Researcher: The target is an exo-alpha-sialidase from Bacteroidota, possibly one domain of it.
Target sequence: MPIMINRGKEMLRISPKDSKKIEYSTNQGRTWIVRYSGSSNTGAFSDLMDAGKEILGTTDKGLYYSTNDGRTWICRKRG
Starting nanobody, with each chain numbered straight through: DVQLVESGGGLVQPGGSLRLSCAASESISSFSFLAWYRQGPGEQRELVAVILDDHEKYYADSVKGRFTISRDNAKNMVYLLMSNLRPEDTAVYYCNRADHTPWGQGTQVTVSS

Folding the sequences together gives this model.
């Protein structure tokens, strides 16, 4: 089961087809749309955490965060 | 391979407190971050707290203000102090370092009236 978080009006998940991607759903997981297509810099996600003001993501490149609902990801800590 | 062994769980009433411990088999001082996860009955494992090597901390919104993560590098220990516990905190709790450390057996926390 892919890792996902429920943020109320939408859900976010690590794509089961490509772990570099983040997808969202506005219909309780019935359909999913790519929100973040990934990059070599962010790498492959393993976990997500809804920390309120930000979302944390762990990847094979380190710890990343997003302040815009998973649209862009900034490195907090490499490795 | 580093081993992380969880302990300190138990049965507690709502509003109660517990301190979970995570003992590492090797030095943790060079680990860039460590984390606590939990998995409730029929639920996926979720990340609940993260502590970095500079002791910066992040919490899932569902536990913010109630849980405190800390690390003691000299003792190779990570802790999760849980207060004001609720039935929805019932889960097996695990510590890990960013998905590449073998998962331990976890420690069961049960919050019930």
């Amino acid at each position: 089961m892919p890792i996902m978080i429920n943020r109320g009006k939408e859900m976010l998940r690590i794509s089961p087809k490509d772990s570099k991607k983040i997808e969202y759903s506005t219909n309780q997981g019935r359909t999913w749309i790519v929100r973040y297509s990934g990059s070599s810099n962010t790498g492959a996600f393993s976990d997500l955490m809804d920390a309120g003001k930000e979302i944390l993501g762990t990847t094979d490149k380190g710890l990343y965060y997003s302040t815009n609902d998973g649209r862009t990801w900034i490195c907090r800590k490499r490795g | 391979d580093v081993q992380l062994v969880e302990s300190g769980g138990g049965l507690v009433q709502p509003g109660g407190s517990l301190r979970l411990s995570c003992a590492a088999s090797e030095s943790i001082s060079s680990f860039s971050f460590l984390a606590w996860y939990r998995q409730g009955p029929g639920e996926q494992r979720e990340l609940v707290a993260v502590i970095l090597d500079d002791h910066e901390k992040y919490y899932a919104d569902s536990v913010k203000g109630r849980f405190t993560i800390s690390r003691d590098n000299a003792k190779n220990m990570v802790y999760l102090l849980m207060s004001n516990l609720r039935p929805e905190d019932t889960a097996v709790y695990y510590c890990n370092r960013a998905d590449h450390t073998p998962w331990g057996q976890g420690t069961q926390v049960t919050v019930s009236s």
Every structure and every gain, loss or tie discussed here is a computed estimate, not a laboratory measurement.

Researcher: Take L52E/Y59L first. Both residues are in the binder's CDR2. How does this mutant compare with the baseline, the starting design?

Modeller: It is level with the baseline by the score, so the baseline stays. In the baseline, the binder's L52 lies against the target's R76 and K77. E52 keeps those contacts, adds L63, and forms salt bridges with both basic residues. However, the binder's D54 loses its own salt bridge with R76, so the new charge pairing is probably offset by the old one's loss. Position 59 has only slight contact with the target's M49, D50 and A51, before and after.

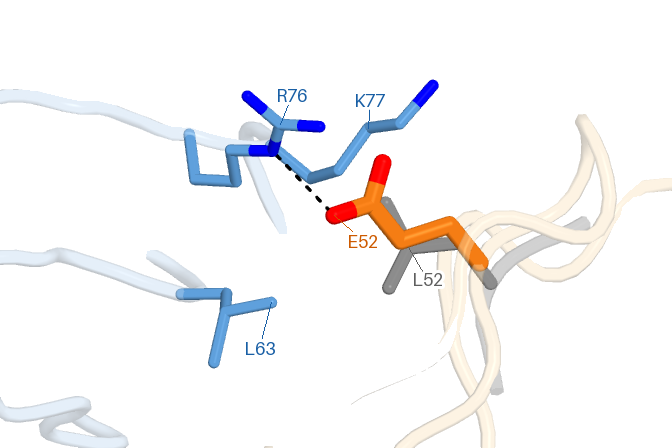
Close-up of L52E, with the old side chain in gray, the new one in orange and the target's L63, R76 and K77 in blue. Each close-up shows one of several predicted models, with close polar atoms joined by dashes; the text follows the consensus of the predictions, so the two can differ.

Researcher: What about F33E/E56T/Y58K? That is one edit in CDR1 and two in CDR2.

Modeller: Far inferior by the score; the baseline is unchanged. The binder's F33 starts against the target's T58 and L63, while Y58 covers E54, L56 and R76 and hydrogen-bonds to R76. E56 only grazes R76. The mutant's predicted complex is too uncertain to give new contacts. One likely problem is charge: K58 puts a positive side chain where the target already has R76. The three edits come together, so their shares can't be separated.

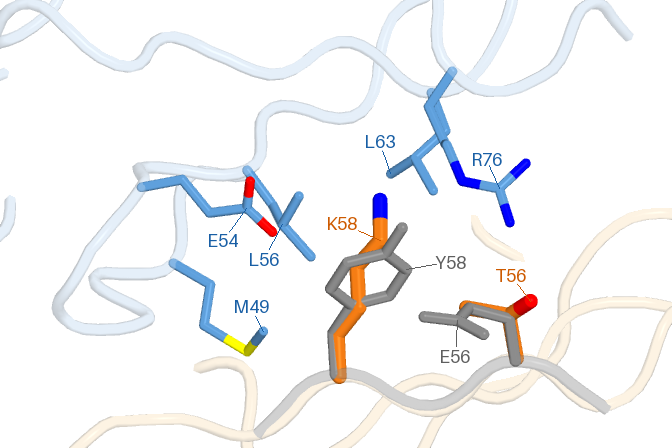
Close-up of Y58K and E56T laid onto the earlier design's pose, with the target's M49, E54, L56, L63 and R76.

Researcher: Next is V50T/D99Y, pairing a CDR2 edit with one in CDR3.

Modeller: This mutant is far inferior by the score and isn't carried forward. V50 on the binder packs against the target's L56, and D99 has marginal contact with S46 and D47. No reliable placement emerges for the mutant, so its contacts can't be read. Threonine is more polar than valine, which may suit the greasy L56 less well, but D99Y could equally be responsible.

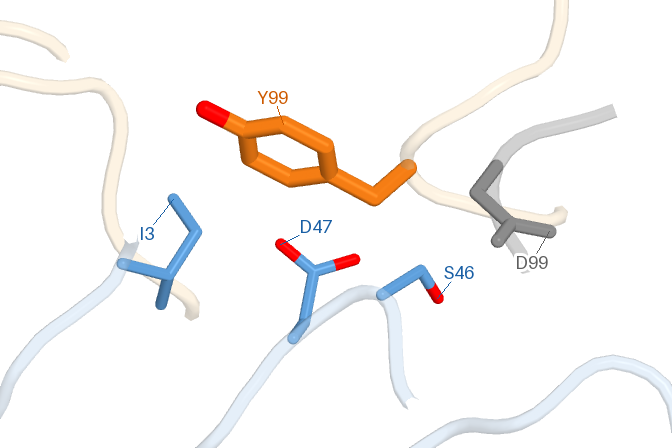
Close-up of D99Y laid onto the earlier design's pose, with the target's I3, S46 and D47.

Researcher: Now S32K/L52I, in CDR1 and CDR2. Does it change the edge near the target's K77?

Modeller: It does, and the mutant is inferior by the score, leaving the baseline in place. S32 on the binder touches K77 and hydrogen-bonds to the backbone of G79; K32 keeps only packing on G79. I52 gives up R76 and K77 for L63. Elsewhere, the binder's D54 loses its salt bridge with R76, and Y58 loses its hydrogen bond to R76, though it gains packing on L63. Placing a lysine near the target's K77 probably adds repulsion.

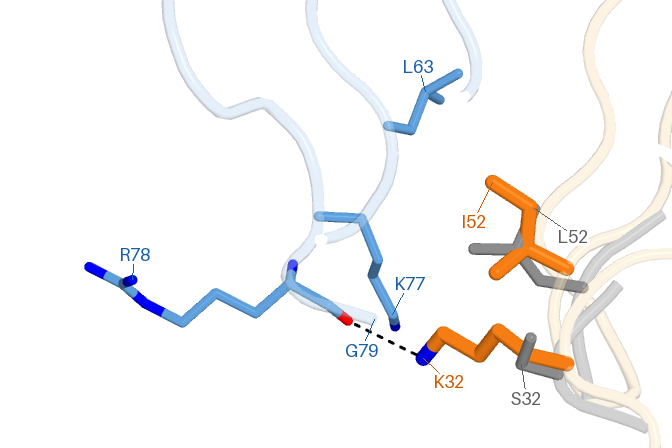
Close-up of S32K and L52I with the old binder laid onto the new pose, showing the target's L63, K77, R78 and G79.

Researcher: And V50L/D99N, which returns to the two positions of V50T/D99Y?

Modeller: By the score it is inferior, so the baseline holds. The binder shifts to a different predicted pose. L50 meets the target's M49 instead of the L56 that V50 contacts, and N99 has no lasting contact where D99 had a slight one. Leucine is also hydrophobic but larger than valine, so size may matter at 50. With the pose changed and two edits made, that remains tentative.

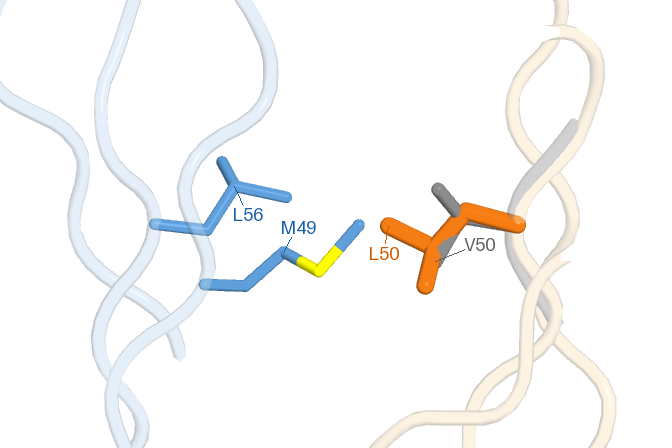
Close-up of V50L with the old binder laid onto the new pose, showing the target's M49 and L56.

Researcher: Consider F33W/D53N/E56W: one CDR1 edit and two in CDR2.

Modeller: The result is far inferior by the score, and none of the edits is kept. Before the change, the binder's F33 packs on the target's T58 and L63, D53 makes a salt bridge with K77, and E56 brushes R76. The mutant's interface can't be modelled with confidence. Asparagine has no charge, so D53N probably sacrifices the attraction to K77. How much the two tryptophans contribute is unknown.

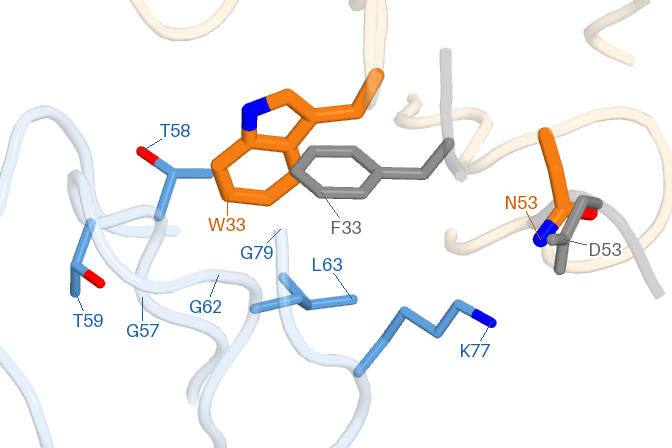
Close-up of F33W and D53N, with the target's G57, T58, T59, G62, L63, K77 and G79.

Researcher: What happens with S32I/L52D/D99G, which touches CDR1, CDR2 and CDR3?

Modeller: This one is far superior by the score, and all three edits enter the baseline. I32 on the binder packs on the target's K77 and G79, replacing serine's contact with K77 and its hydrogen bond to G79. D52 now makes a salt bridge with K77, and D54 switches its own from R76 to K77. F33 gains contact with K77 and G79. Y58 loses E54 and its hydrogen bond to R76. G99 barely meets D47, much as D99 barely met S46 and D47. Acidic groups gathered around a lysine are a plausible source of the predicted gain, though the edits aren't separated.

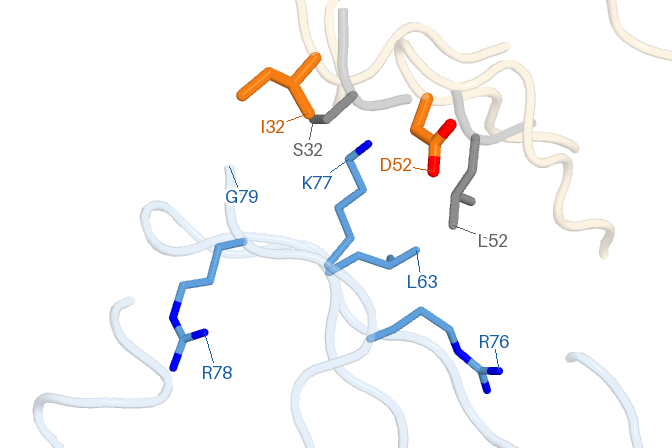
Close-up of S32I and L52D, with the target's L63, R76, K77, R78 and G79.

Researcher: From that baseline, how does I32P/D52P fare, with proline in both CDR1 and CDR2?

Modeller: Far inferior by the score, so I32 and D52 stay. P32 still packs on the target's K77 and G79 and adds R78. P52 only skims L63 and R76, whereas D52 has packing and a salt bridge with K77. The binder's D54 also loses its salt bridge with K77. A regained hydrogen bond from Y58 to R76 doesn't rescue the score. The loss of acidic contacts with K77 is the likeliest reason.

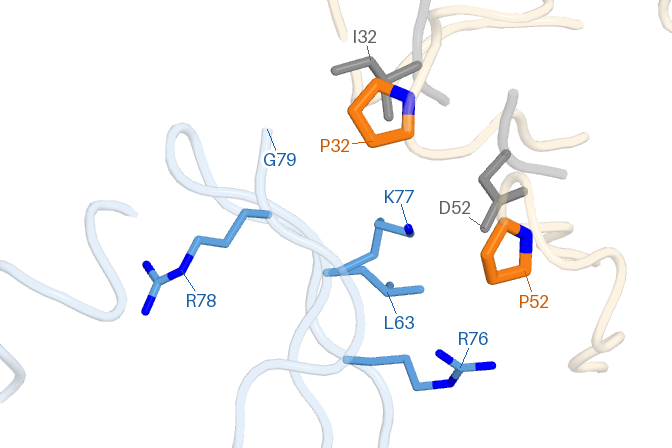
Close-up of I32P and D52P, with the target's L63, R76, K77, R78 and G79.

Researcher: Next comes D53W/Y59M, both in CDR2.

Modeller: The mutant ranks far inferior by the score, and the baseline doesn't move. W53 packs broadly on the target's K77, R78 and G79, but the salt bridge from D53 to K77 is gone. The binder's F33 loses K77 and G79 while gaining T58, and I32 loses G79. M59 keeps the same faint contact with M49 and A51 as Y59. A bulky aromatic probably can't replace the acid's charge here.

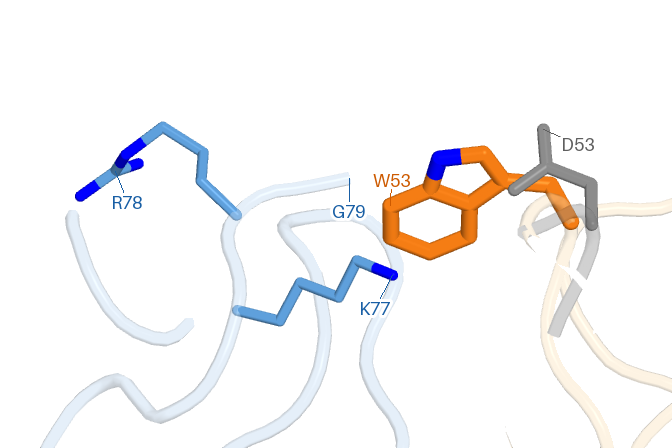
Close-up of D53W with the old binder laid onto the new pose, showing the target's K77, R78 and G79.

Researcher: How about S29A/A98N, in CDR1 and CDR3?

Modeller: Superior by the score, this mutant becomes the baseline with both edits. Position 29 has no lasting target contact with either residue. At 98, the backbone of A98 hydrogen-bonds to the target's S46; N98 instead packs on T58. The contacts show an exchange rather than a clear gain, so they don't establish why the prediction improves or which edit is responsible.

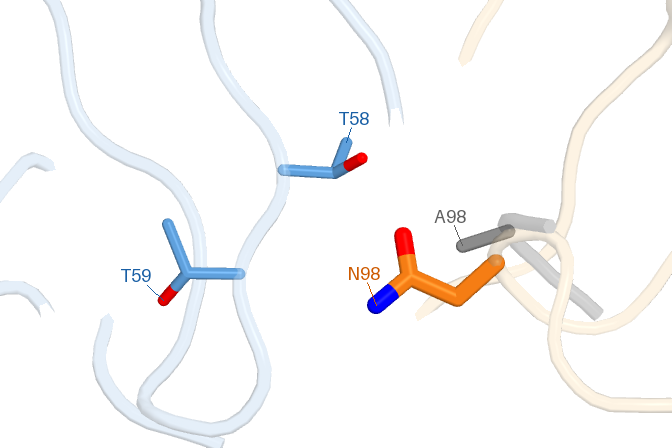
Close-up of A98N, with the target's T58 and T59.

Researcher: Then Y58W/N98Q, a larger aromatic in CDR2 and a longer amide in CDR3?

Modeller: It is inferior by the score, and the baseline keeps Y58 and N98. W58 covers the same target residues as tyrosine: L56, L63 and R76. Q98 still packs on T58 and adds hydrogen bonds to the backbone of T59 and G62. On contacts alone this should look at least as good, so they don't explain the drop.

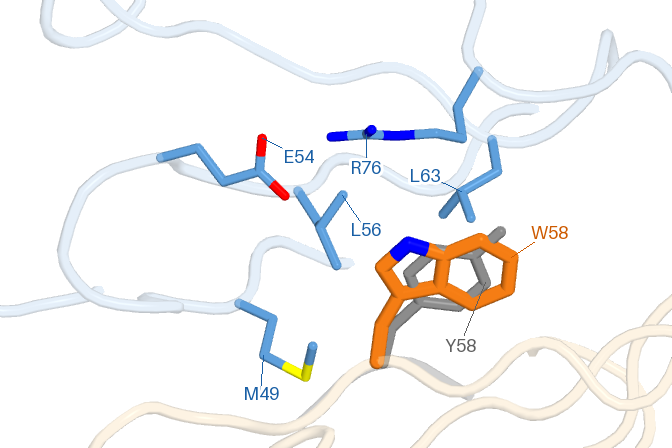
Close-up of Y58W, with the target's M49, E54, L56, L63 and R76.

Researcher: Does Y58W behave differently alongside D53N? Both edits are in CDR2.

Modeller: D53N/Y58W is far inferior by the score, so neither edit is adopted. The predicted pose changes. N53 has no lasting target contact, whereas D53 holds a salt bridge with K77. W58 reaches the target's A51, E54, L56 and R76 and hydrogen-bonds to E54, but loses L63. The missing charge at 53 is a likely contributor, since tryptophan's extra contacts don't compensate.

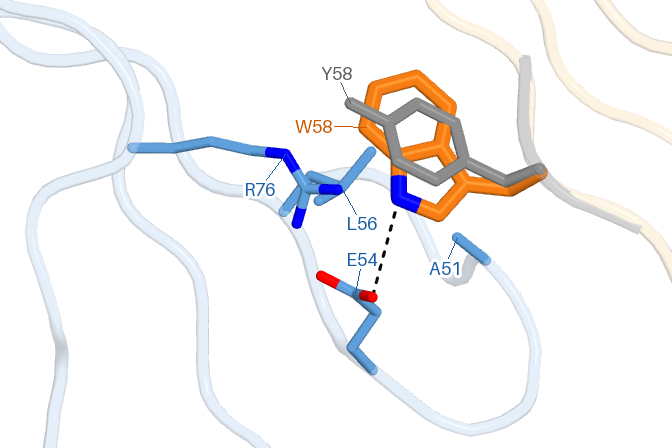
Close-up of Y58W with the old binder laid onto the new pose, showing the target's A51, E54, L56 and R76.

Researcher: What do H55G/N98P do, in CDR2 and CDR3?

Modeller: By the score the mutant is superior, and both edits join the baseline. Neither H55 nor G55 makes lasting contact with the target. P98 packs on T58, just as N98 does. With the listed contacts unchanged, the interface offers no explanation for the predicted gain, and credit can't be divided between the edits.

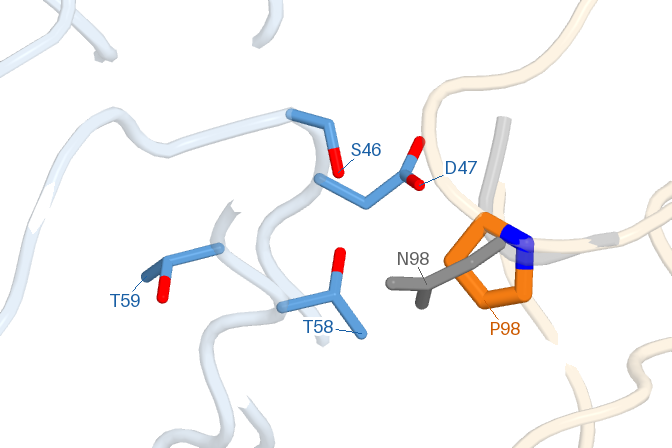
Close-up of N98P, with the target's S46, D47, T58 and T59.

Researcher: Now D52Y/D53W, which puts aromatics at two neighbouring CDR2 positions.

Modeller: Far inferior by the score; both aspartates remain. In the baseline, D52 on the binder packs on the target's K77 and D53 forms a salt bridge with it. The mutant gives no dependable pose, so its new contacts are unknown. Removing two negative charges beside a lysine is a reasonable explanation.

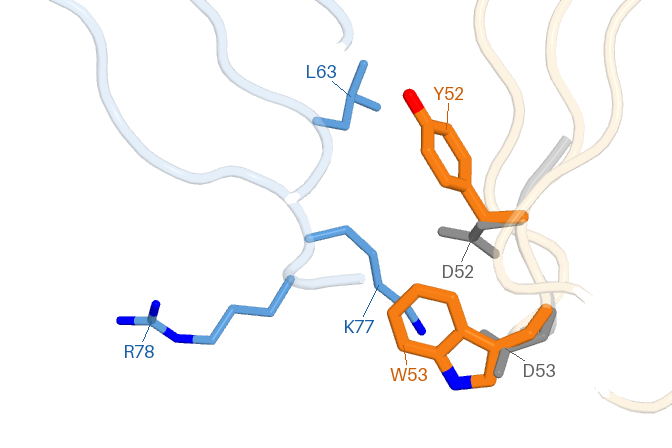
Close-up of D52Y and D53W laid onto the earlier design's pose, with the target's L63, K77 and R78.

Researcher: And F33Y/Y58A, in CDR1 and CDR2?

Modeller: This is inferior by the score, and the baseline stands. Y33 keeps packing on the target's G62, L63 and K77 and gains hydrogen bonds to the backbone of L63 and K77, but loses G79. A58 retains only weak contact with M49, L56 and R76, where Y58 packs on L56, L63 and R76. D52 gains a salt bridge with K77. Alanine's small size probably costs more than these additions return, though the pair isn't separated.

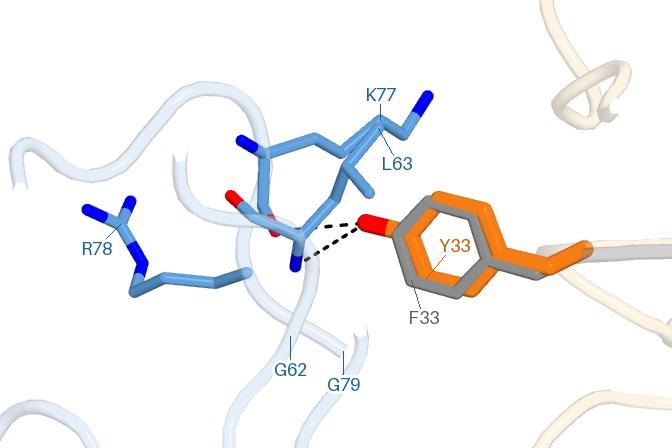
Close-up of F33Y, with the target's G62, L63, K77, R78 and G79.

Researcher: What about D52R/Y58V/Y59R, all in CDR2?

Modeller: It proves far inferior by the score, and no edit is carried forward. D52 packs on the target's K77, Y58 on L56, L63 and R76, and Y59 barely reaches M49 and A51. The mutant's pose is too doubtful to assign replacements for these contacts. R52 probably introduces repulsion near K77, while V58 offers less bulk than tyrosine.

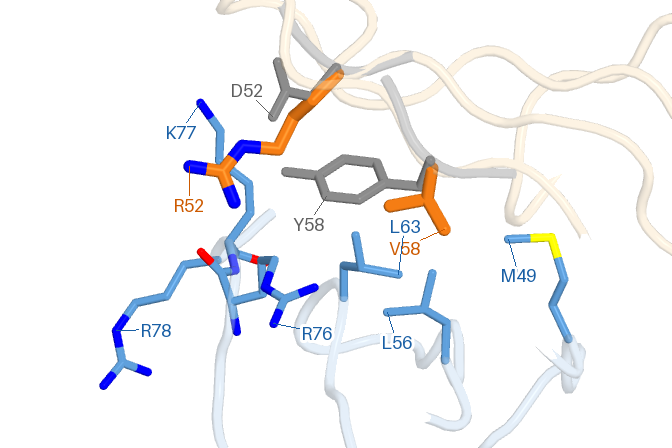
Close-up of Y58V and D52R laid onto the earlier design's pose, with the target's M49, L56, L63, R76, K77 and R78.

Researcher: Which design stands as the overall best?

Modeller: The H55G/N98P mutant, which also carries S32I/L52D/D99G and S29A/A98N, with position 98 now proline. It is far superior to the starting design by the score, and its interface is predicted with confidence.
Best design: DVQLVESGGGLVQPGGSLRLSCAASESIASFIFLAWYRQGPGEQRELVAVIDDDGEKYYADSVKGRFTISRDNAKNMVYLLMSNLRPEDTAVYYCNRPGHTPWGQGTQVTVSS

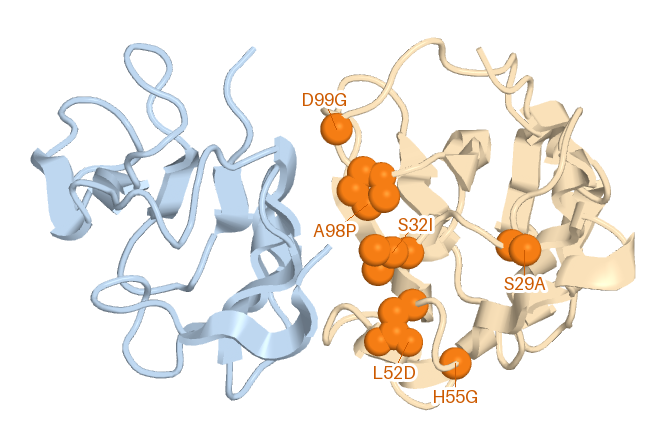
The whole complex, with the target in pale blue, the binder in pale orange and the side chains that differ from the start as orange spheres.

Researcher: So what does this target want from a binder?

Modeller: The predictions favor acidic side chains facing the target's K77. D53 is the steadiest case: asparagine and tryptophan each appear in two far inferior mutants, always with other edits. At 52, aspartate belongs to the large gain and glutamate to a tie, while mutants with isoleucine, proline, tyrosine or arginine all lose. D54 also pairs with K77 in the best design.

Beside that charged patch, the binder needs hydrophobic contact. I32 suits K77 and G79, and F33 covers G62, L63, K77 and G79. Y58 spans L56, L63 and R76; lysine, tryptophan, alanine and valine there all occur in losing mutants. V50 is best left alone, since threonine and leucine both accompany losses. At 98, proline on T58 is favored, but the contacts don't say why.

The framework contributes too: Y37 meets D47, L47 and A60 pack on M49, and D61 bonds to D50 through the backbone. These positions are untested, so keeping them is a cautious choice. Above all, avoid adding positive charge near R76 and K77, or trading D53's charge for bulk. Because every mutant combines edits, these are predicted preferences rather than isolated effects.